Scientist: The target is a polymerase nucleotidyl transferase domain-containing protein from Thermaceae: MTRVFRFDPKARLKEVAEAARALGERPEVLAVVLFGSLARGEATAFSDADLLVLLRETPLPFPERLVRYRPEGVRRVEVFPYTLSEALEGLKGGFGVVPAALREGRVLFEREGAWEALRRLA

The starting nanobody, numbered sequentially along its chain, is: EVQLVESGGGLVQTGGSLRLSCTASGSLSRFSGLGWYRQVPGTQYELVAGIVGDWATTYEDSVKGRFTISRDNAKNTLYLQMNSLKPEDTGMYYCAGWDAETDEDSWGQGTQVTVSS

Backbone model:
């Protein structure tokens, strides 16, 4: 075994930000927010990048959204593709994906001020 | 800077209705997010109802089904229709919004709602 393993958080963030920009090319995507360990600066080489993908209203069931909004060409990304209405409902309770993204999230893409408007309501 | 002014508060009996209005001095459409907040003396502010864009609404659990938030951009006015009022709904009601162009929050001065038994 001759390889030296090294994790570069800046290169990982750049990779994830490029994936977020690509998702944002879709007009129904209102925001892409990185949260979790990578957003907190606590990531390792094995950590997932957790992305909240904020959507306009959609009739798609959640399993179909997971397929549609999974970024290609990047590994270890978990997507949470919620509509704006679902994210507003998720403000309650203080736990879960939306509260976590509000506390620690790093906005990688935003359209129409949608995520900031939601944050300012909370 | 756009100013927000509330009206429509007052004294009402349990089971009654009120309609609160919040009028913007400029264009209401500058606010991507708008909300009605209330404060009962000795408590923190709570979001009673919020709206993002023209469609996405949220309500505090105790008012869901009784209160309706709406916005009329042509009249520069945000509304809160309050039905089936209870004494617990008593408090000072504020409208507030985030102005995306200035990146500042705007708050009204408040309107009192008092629900008697």
């Amino acid at each position: 075994m001759t390889r030296v393993f090294r994790f570069d958080p800046k290169a990982r963030l750049k990779e994830v930000a490029e994936a977020a920009r690509a998702l944002g090319e879709r007009p129904e995507v209102l925001a892409v927010v990185l949260f979790g360990s990578l957003a907190r600066g606590e990531a390792t080489a094995f950590s997932d990048a957790d992305l909240l993908v904020l959507l306009r209203e959609t009739p798609l069931p959640f399993p179909e959204r997971l397929v549609r909004y999974r970024p290609e060409g990047v590994r270890r990304v978990e997507v949470f593709p919620y509509t704006l209405s679902e994210a507003l409902e998720g403000l309650k309770g203080g736990f879960g994906v939306v509260p976590a993204a509000l506390r620690e999230g790093r906005v990688l893409f935003e359209r129409e001020g949608a995520w900031e408007a939601l944050r300012r309501l909370a | 800077e756009v100013q927000l002014v509330e009206s429509g508060g007052g004294l009402v009996q349990t089971g009654g209705s009120l309609r609160l209005s919040c009028t913007a001095s400029g264009s209401l459409s500058r606010f991507s997010g708008l909300g009605w907040y209330r404060q009962v003396p000795g408590t923190q502010y709570e979001l009673v109802a919020g709206i993002v864009g023209d469609w996405a609404t949220t309500y505090e659990d105790s008012v869901k089904g009784r209160f309706t938030i709406s916005r009329d951009n042509a009249k520069n006015t945000l509304y809160l229709q309050m039905n089936s009022l209870k004494p617990e709904d008593t408090g000072m009601y504020y409208c507030a919004g985030w102005d995306a162009e200035t990146d500042e929050d705007s708050w009204g001065q408040g309107t009192q709602v008092t629900v008697s038994s």

Colleague: The structures and binding outcomes here are computational estimates, and none has been measured.

Scientist: What does L28→I + S32→R do in the binder's CDR1? L28 has no consistent target contact, and S32 hydrogen-bonds to the backbone of target E112.

Colleague: It brings a large predicted gain, so this variant becomes the template. I28 still has no consistent contact, R32 keeps the hydrogen bond, and binder W55 now reaches target L30. Arginine's positive charge may suit the acidic surroundings of E112, but this variant cannot separate the two substitutions.

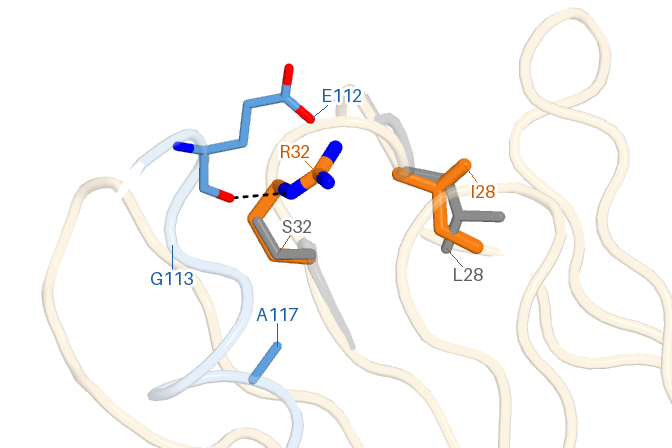
L28→I + S32→R with target E112, G113 and A117, showing old side chains in gray, new ones in orange and target residues in blue. These views use one predicted model apiece and draw its polar contacts as dashes; the text goes by what most predictions agree on, which may be fewer bonds.

Scientist: And G50→S in CDR2, where the glycine grazes target L121?

Colleague: Computed binding drops sharply, and no reliable binding pose emerges. There may be too little room beside that leucine for even a small polar side chain.

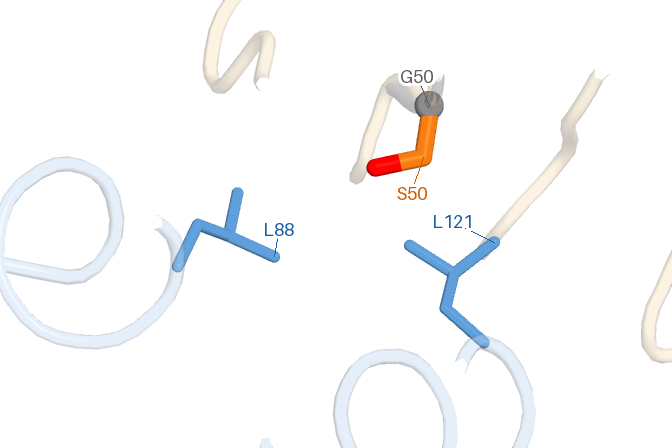
G50→S laid onto the template's pose, with target L88 and L121.

Scientist: How about L34→Y + T58→E? L34 in CDR1 brushes target L121, while T58 in CDR2 rests against target L88.

Colleague: The pair is predicted to be highly damaging, leaving the complex uncertain. Tyrosine could crowd the nanobody's interior, or glutamate could be unwelcome beside the target's hydrophobic L88 and acidic E89.

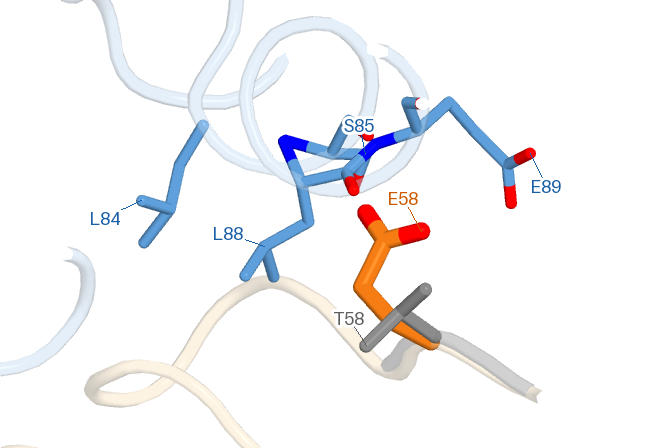
T58→E laid onto the template's pose, with target L84, S85, L88 and E89.

Scientist: What about G33→S + G35→L in CDR1? These glycines lightly touch target A117 and L121, respectively.

Colleague: That gives a large predicted loss, with no dependable pose. The glycines may let the target helix come close, although either substitution could be responsible.

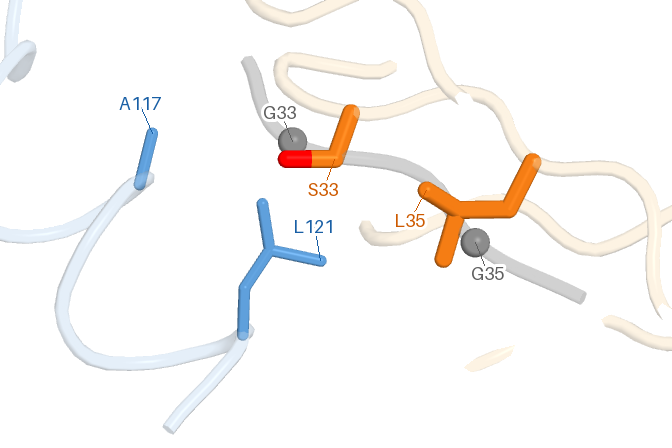
G33→S + G35→L with target A117 and L121.

Scientist: In CDR2, W55 contacts target L30, E57 and L84 and hydrogen-bonds to E57. What happens with W55→Y?

Colleague: It is predicted to be neutral, and the template keeps tryptophan. Tyrosine retains only the packing against E57, which suggests that the other contacts contribute little.

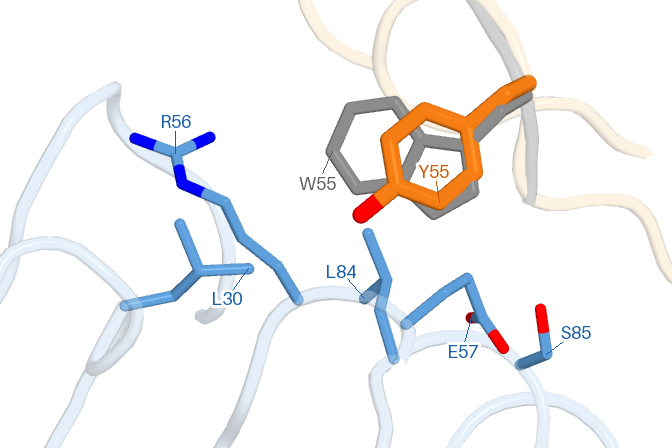
W55→Y with target L30, R56, E57, L84 and S85.

Scientist: And R32→A + W55→Y, changing that same tryptophan along with the arginine that bonds to target E112's backbone?

Colleague: The modelled interaction gets weaker. Y55 lies against target E57 and L84, while A32 loses the hydrogen bond and only skims target E112, G113 and A117. Since W55→Y alone makes little difference, losing arginine is the likelier cause.

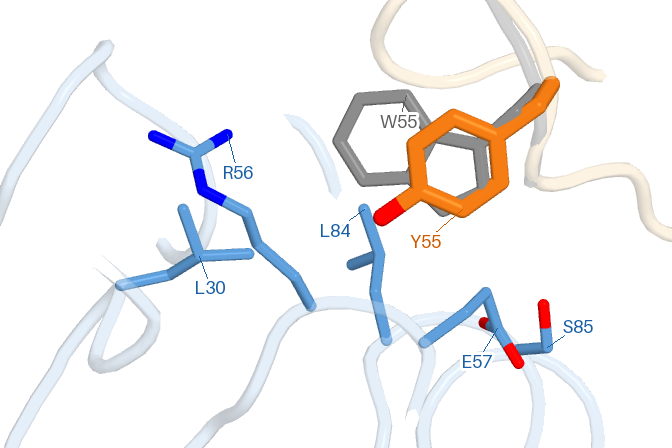
W55→Y with target L30, R56, E57, L84 and S85.

Scientist: G53 in CDR2 has no lasting contact with the target. How does G53→L fare?

Colleague: Computed binding goes up, and L53 joins the template. It nestles against target L30, L84, E112 and A114. Binder V52 also gains contact with target L121, though W55 loses target L30. Leucine probably fills a largely hydrophobic space that glycine leaves empty.

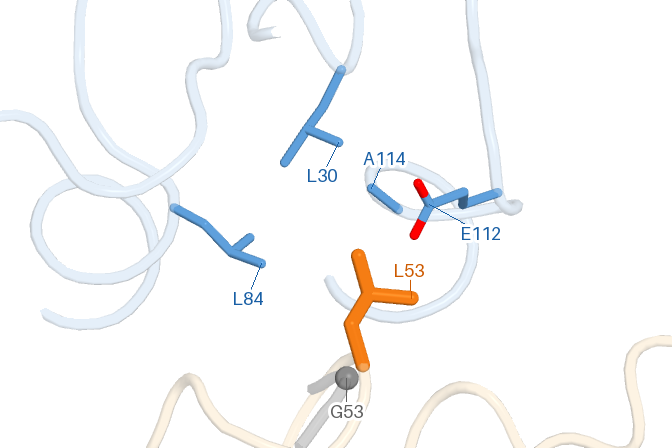
G53→L with target L30, L84, E112 and A114.

Scientist: What about R32→S on this template, replacing the residue that hydrogen-bonds to target E112's backbone?

Colleague: The reversal is predicted to be deleterious. Serine makes the same bond, binder W55 gains one to target E57, and binder D103 no longer sits near the like charge of target E116. Those contacts don't explain the loss. Arginine outperforms serine and apparently alanine, perhaps through longer-range attraction to the acidic target surface.

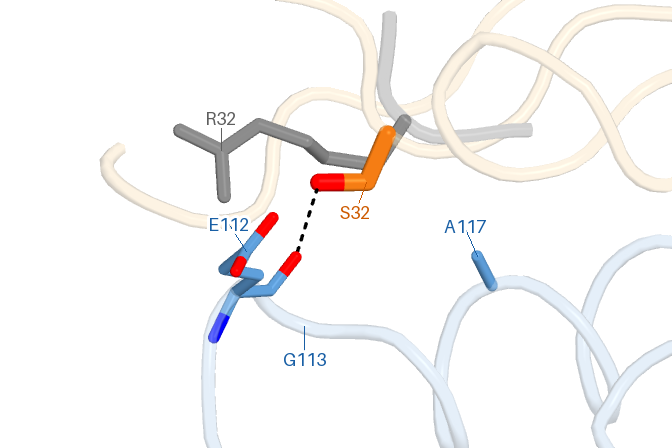
R32→S with target E112, G113 and A117.

Scientist: And G35→L alone, at the glycine just touching target L121?

Colleague: The modelled interaction gets much weaker. L35 does press against L121, but the binder's framework loses both Y37's hydrogen bond to that residue's backbone and L47's contact with it. Binder V52 loses target A117 too. The added bulk seems to displace the helix, which could also account for the earlier pair's result.

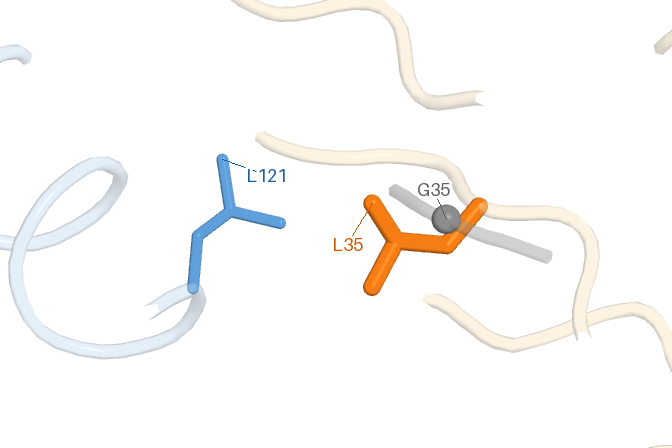
G35→L with target L121.

Scientist: In CDR3, D105 forms a salt bridge with target R120. What does D105→N do?

Colleague: It is predicted to be tolerated, without a gain, so D105 stays. Asparagine hydrogen-bonds to R120, suggesting that a neutral polar partner can stand in for the charge, especially with another aspartate nearby at binder position 103.

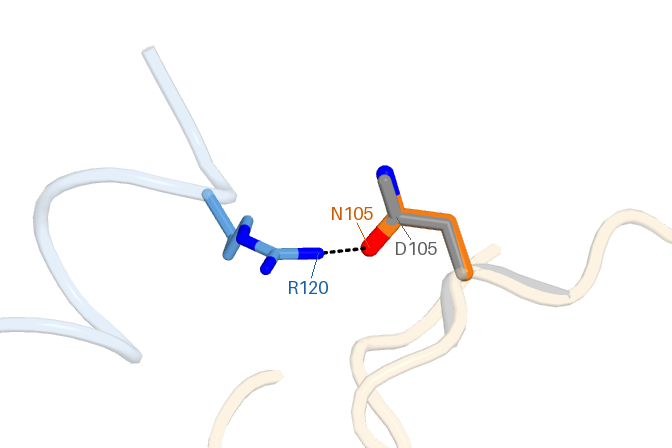
D105→N with target R120.

Scientist: With L53 present, W55 contacts only target L84. How does W55→Y do now?

Colleague: Computed binding is essentially unchanged, and W55 remains. Tyrosine touches target E57 and L84, so either aromatic ring appears adequate here.

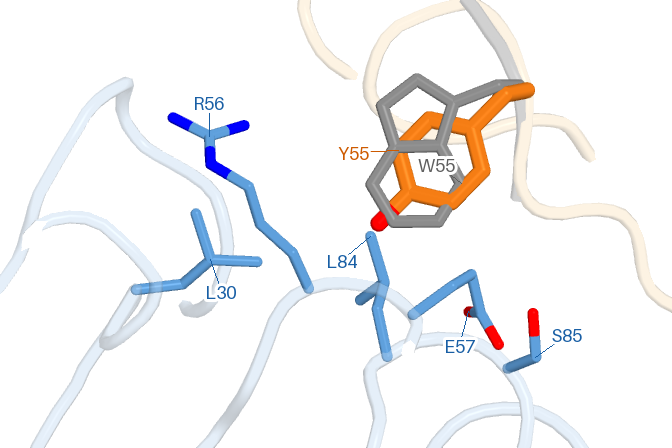
W55→Y with target L30, R56, E57, L84 and S85.

Scientist: What about T57→R + Y59→L in CDR2? T57 brushes target L88, and Y59's backbone hydrogen-bonds to target K92.

Colleague: The pair is predicted to be neutral and isn't carried forward. R57 remains marginal to L88, and L59 keeps the bond. A bond made by the backbone can survive a change of side chain, which probably explains some of this tolerance.

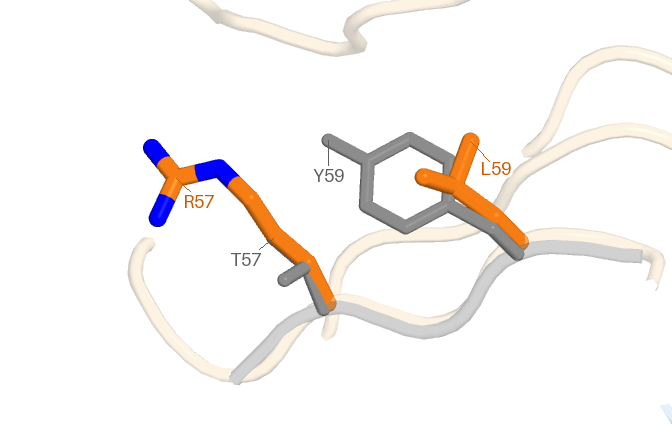
T57→R + Y59→L, with no target residue close enough to be drawn.

Scientist: And L53→V + Y59→F? L53 sits against target L30, L84, E112 and A114, and Y59 has that backbone bond to target K92.

Colleague: Here there is a predicted loss. F59 preserves the bond, while V53 keeps its neighbors except L30. Valine may be too short to fill the space, though a contribution from F59 can't be excluded.

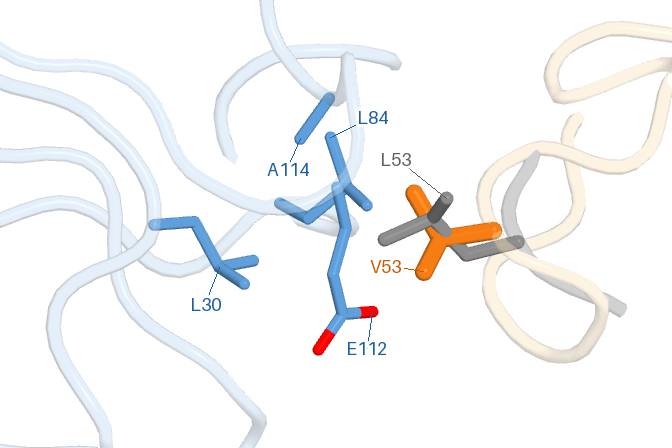
L53→V with target L30, L84, E112 and A114.

Scientist: How does D105→R affect the position that forms a salt bridge with target R120?

Colleague: Computed binding goes down. The salt bridge gives way to a hydrogen bond with R120's backbone. Since neutral asparagine is tolerated, the likely problem is added positive charge or bulk beside the target's arginine.

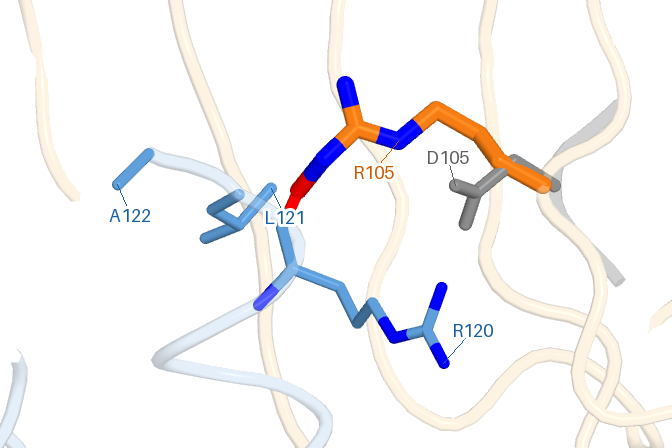
D105→R with target R120, L121 and A122.

Scientist: What about L53→G + W98→R? L53 contacts target L30, L84, E112 and A114, while W98 in CDR3 lies across target G113, E116, A117 and R120.

Colleague: The predicted loss is large, and the binder has no convincing placement. Glycine gives up leucine's favorable packing, while arginine replaces a broad ring with a positive charge near target R120. Both may contribute.

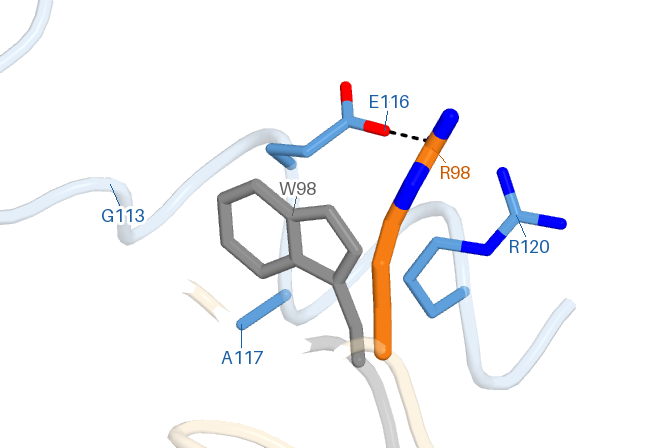
W98→R with target G113, E116, A117 and R120.

Scientist: And L34→D + W98→M, changing the leucine that grazes target L121 and the tryptophan covering that same stretch from G113 to R120?

Colleague: Together they are predicted to be severely deleterious. D34 still only grazes L121, and M98 retains just E116 and R120. Binder Y37 loses its bond to target L121, V52 loses contact with L121, and L53 loses target E112. Methionine may cover the helix poorly, and aspartate may disturb the nanobody's hydrophobic core, but their effects aren't separated.

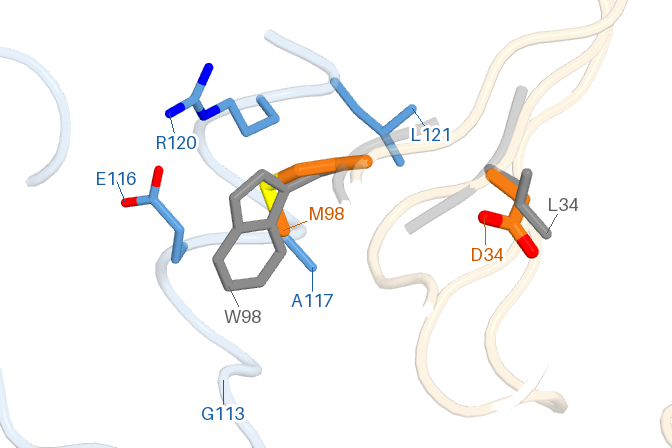
L34→D + W98→M with target G113, E116, A117, R120 and L121.

Scientist: Which design comes out best overall?

Colleague: The one carrying L28→I + S32→R + G53→L, with a large predicted gain over the start and a confidently modelled interface: EVQLVESGGGLVQTGGSLRLSCTASGSISRFRGLGWYRQVPGTQYELVAGIVLDWATTYEDSVKGRFTISRDNAKNTLYLQMNSLKPEDTGMYYCAGWDAETDEDSWGQGTQVTVSS

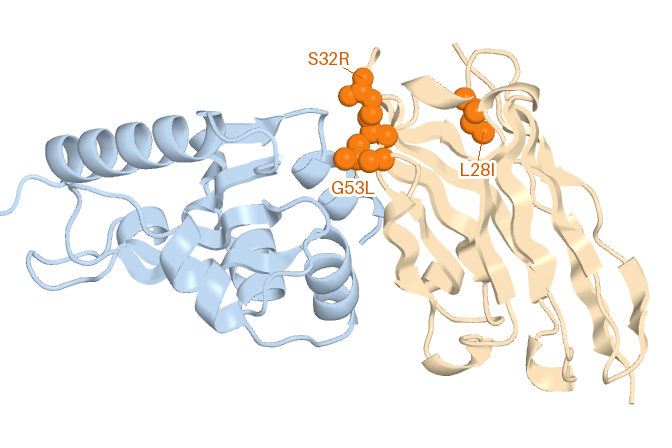
The final complex, with the target in pale blue, the binder in pale orange and side chains that differ from the start as orange spheres.

Scientist: So what does this target want from a binder?

Colleague: The predictions favor hydrophobic coverage of the target's L30, L84, L88, A114, A117 and L121, supplied by binder L47, V52, L53 and neighboring CDR2 residues. Leucine suits position 53, and either tryptophan or tyrosine serves at 55. Tryptophan at 98 spans the target's G113 to R120 and looks worth keeping, although its replacements come only in pairs.

Among polar contacts, they favor arginine at binder position 32 near target E112, and aspartate or asparagine at 105 facing target R120. The modelled interface also has binder D103 paired with target R120, D61 with target K92 and K64 with target E89, plus Y37's bond to the backbone of target L121. Binder position 59 bonds through its backbone and seems less particular about its side chain.

The predictions argue against arginine at 105 and against enlarging the binder's G35 or G50, where even serine at 50 is damaging. Paired substitutions also suggest caution at binder L34 and T58. Added bulk is favored where it appears to fill a gap, as at 53, while the space around target L121 is best left open.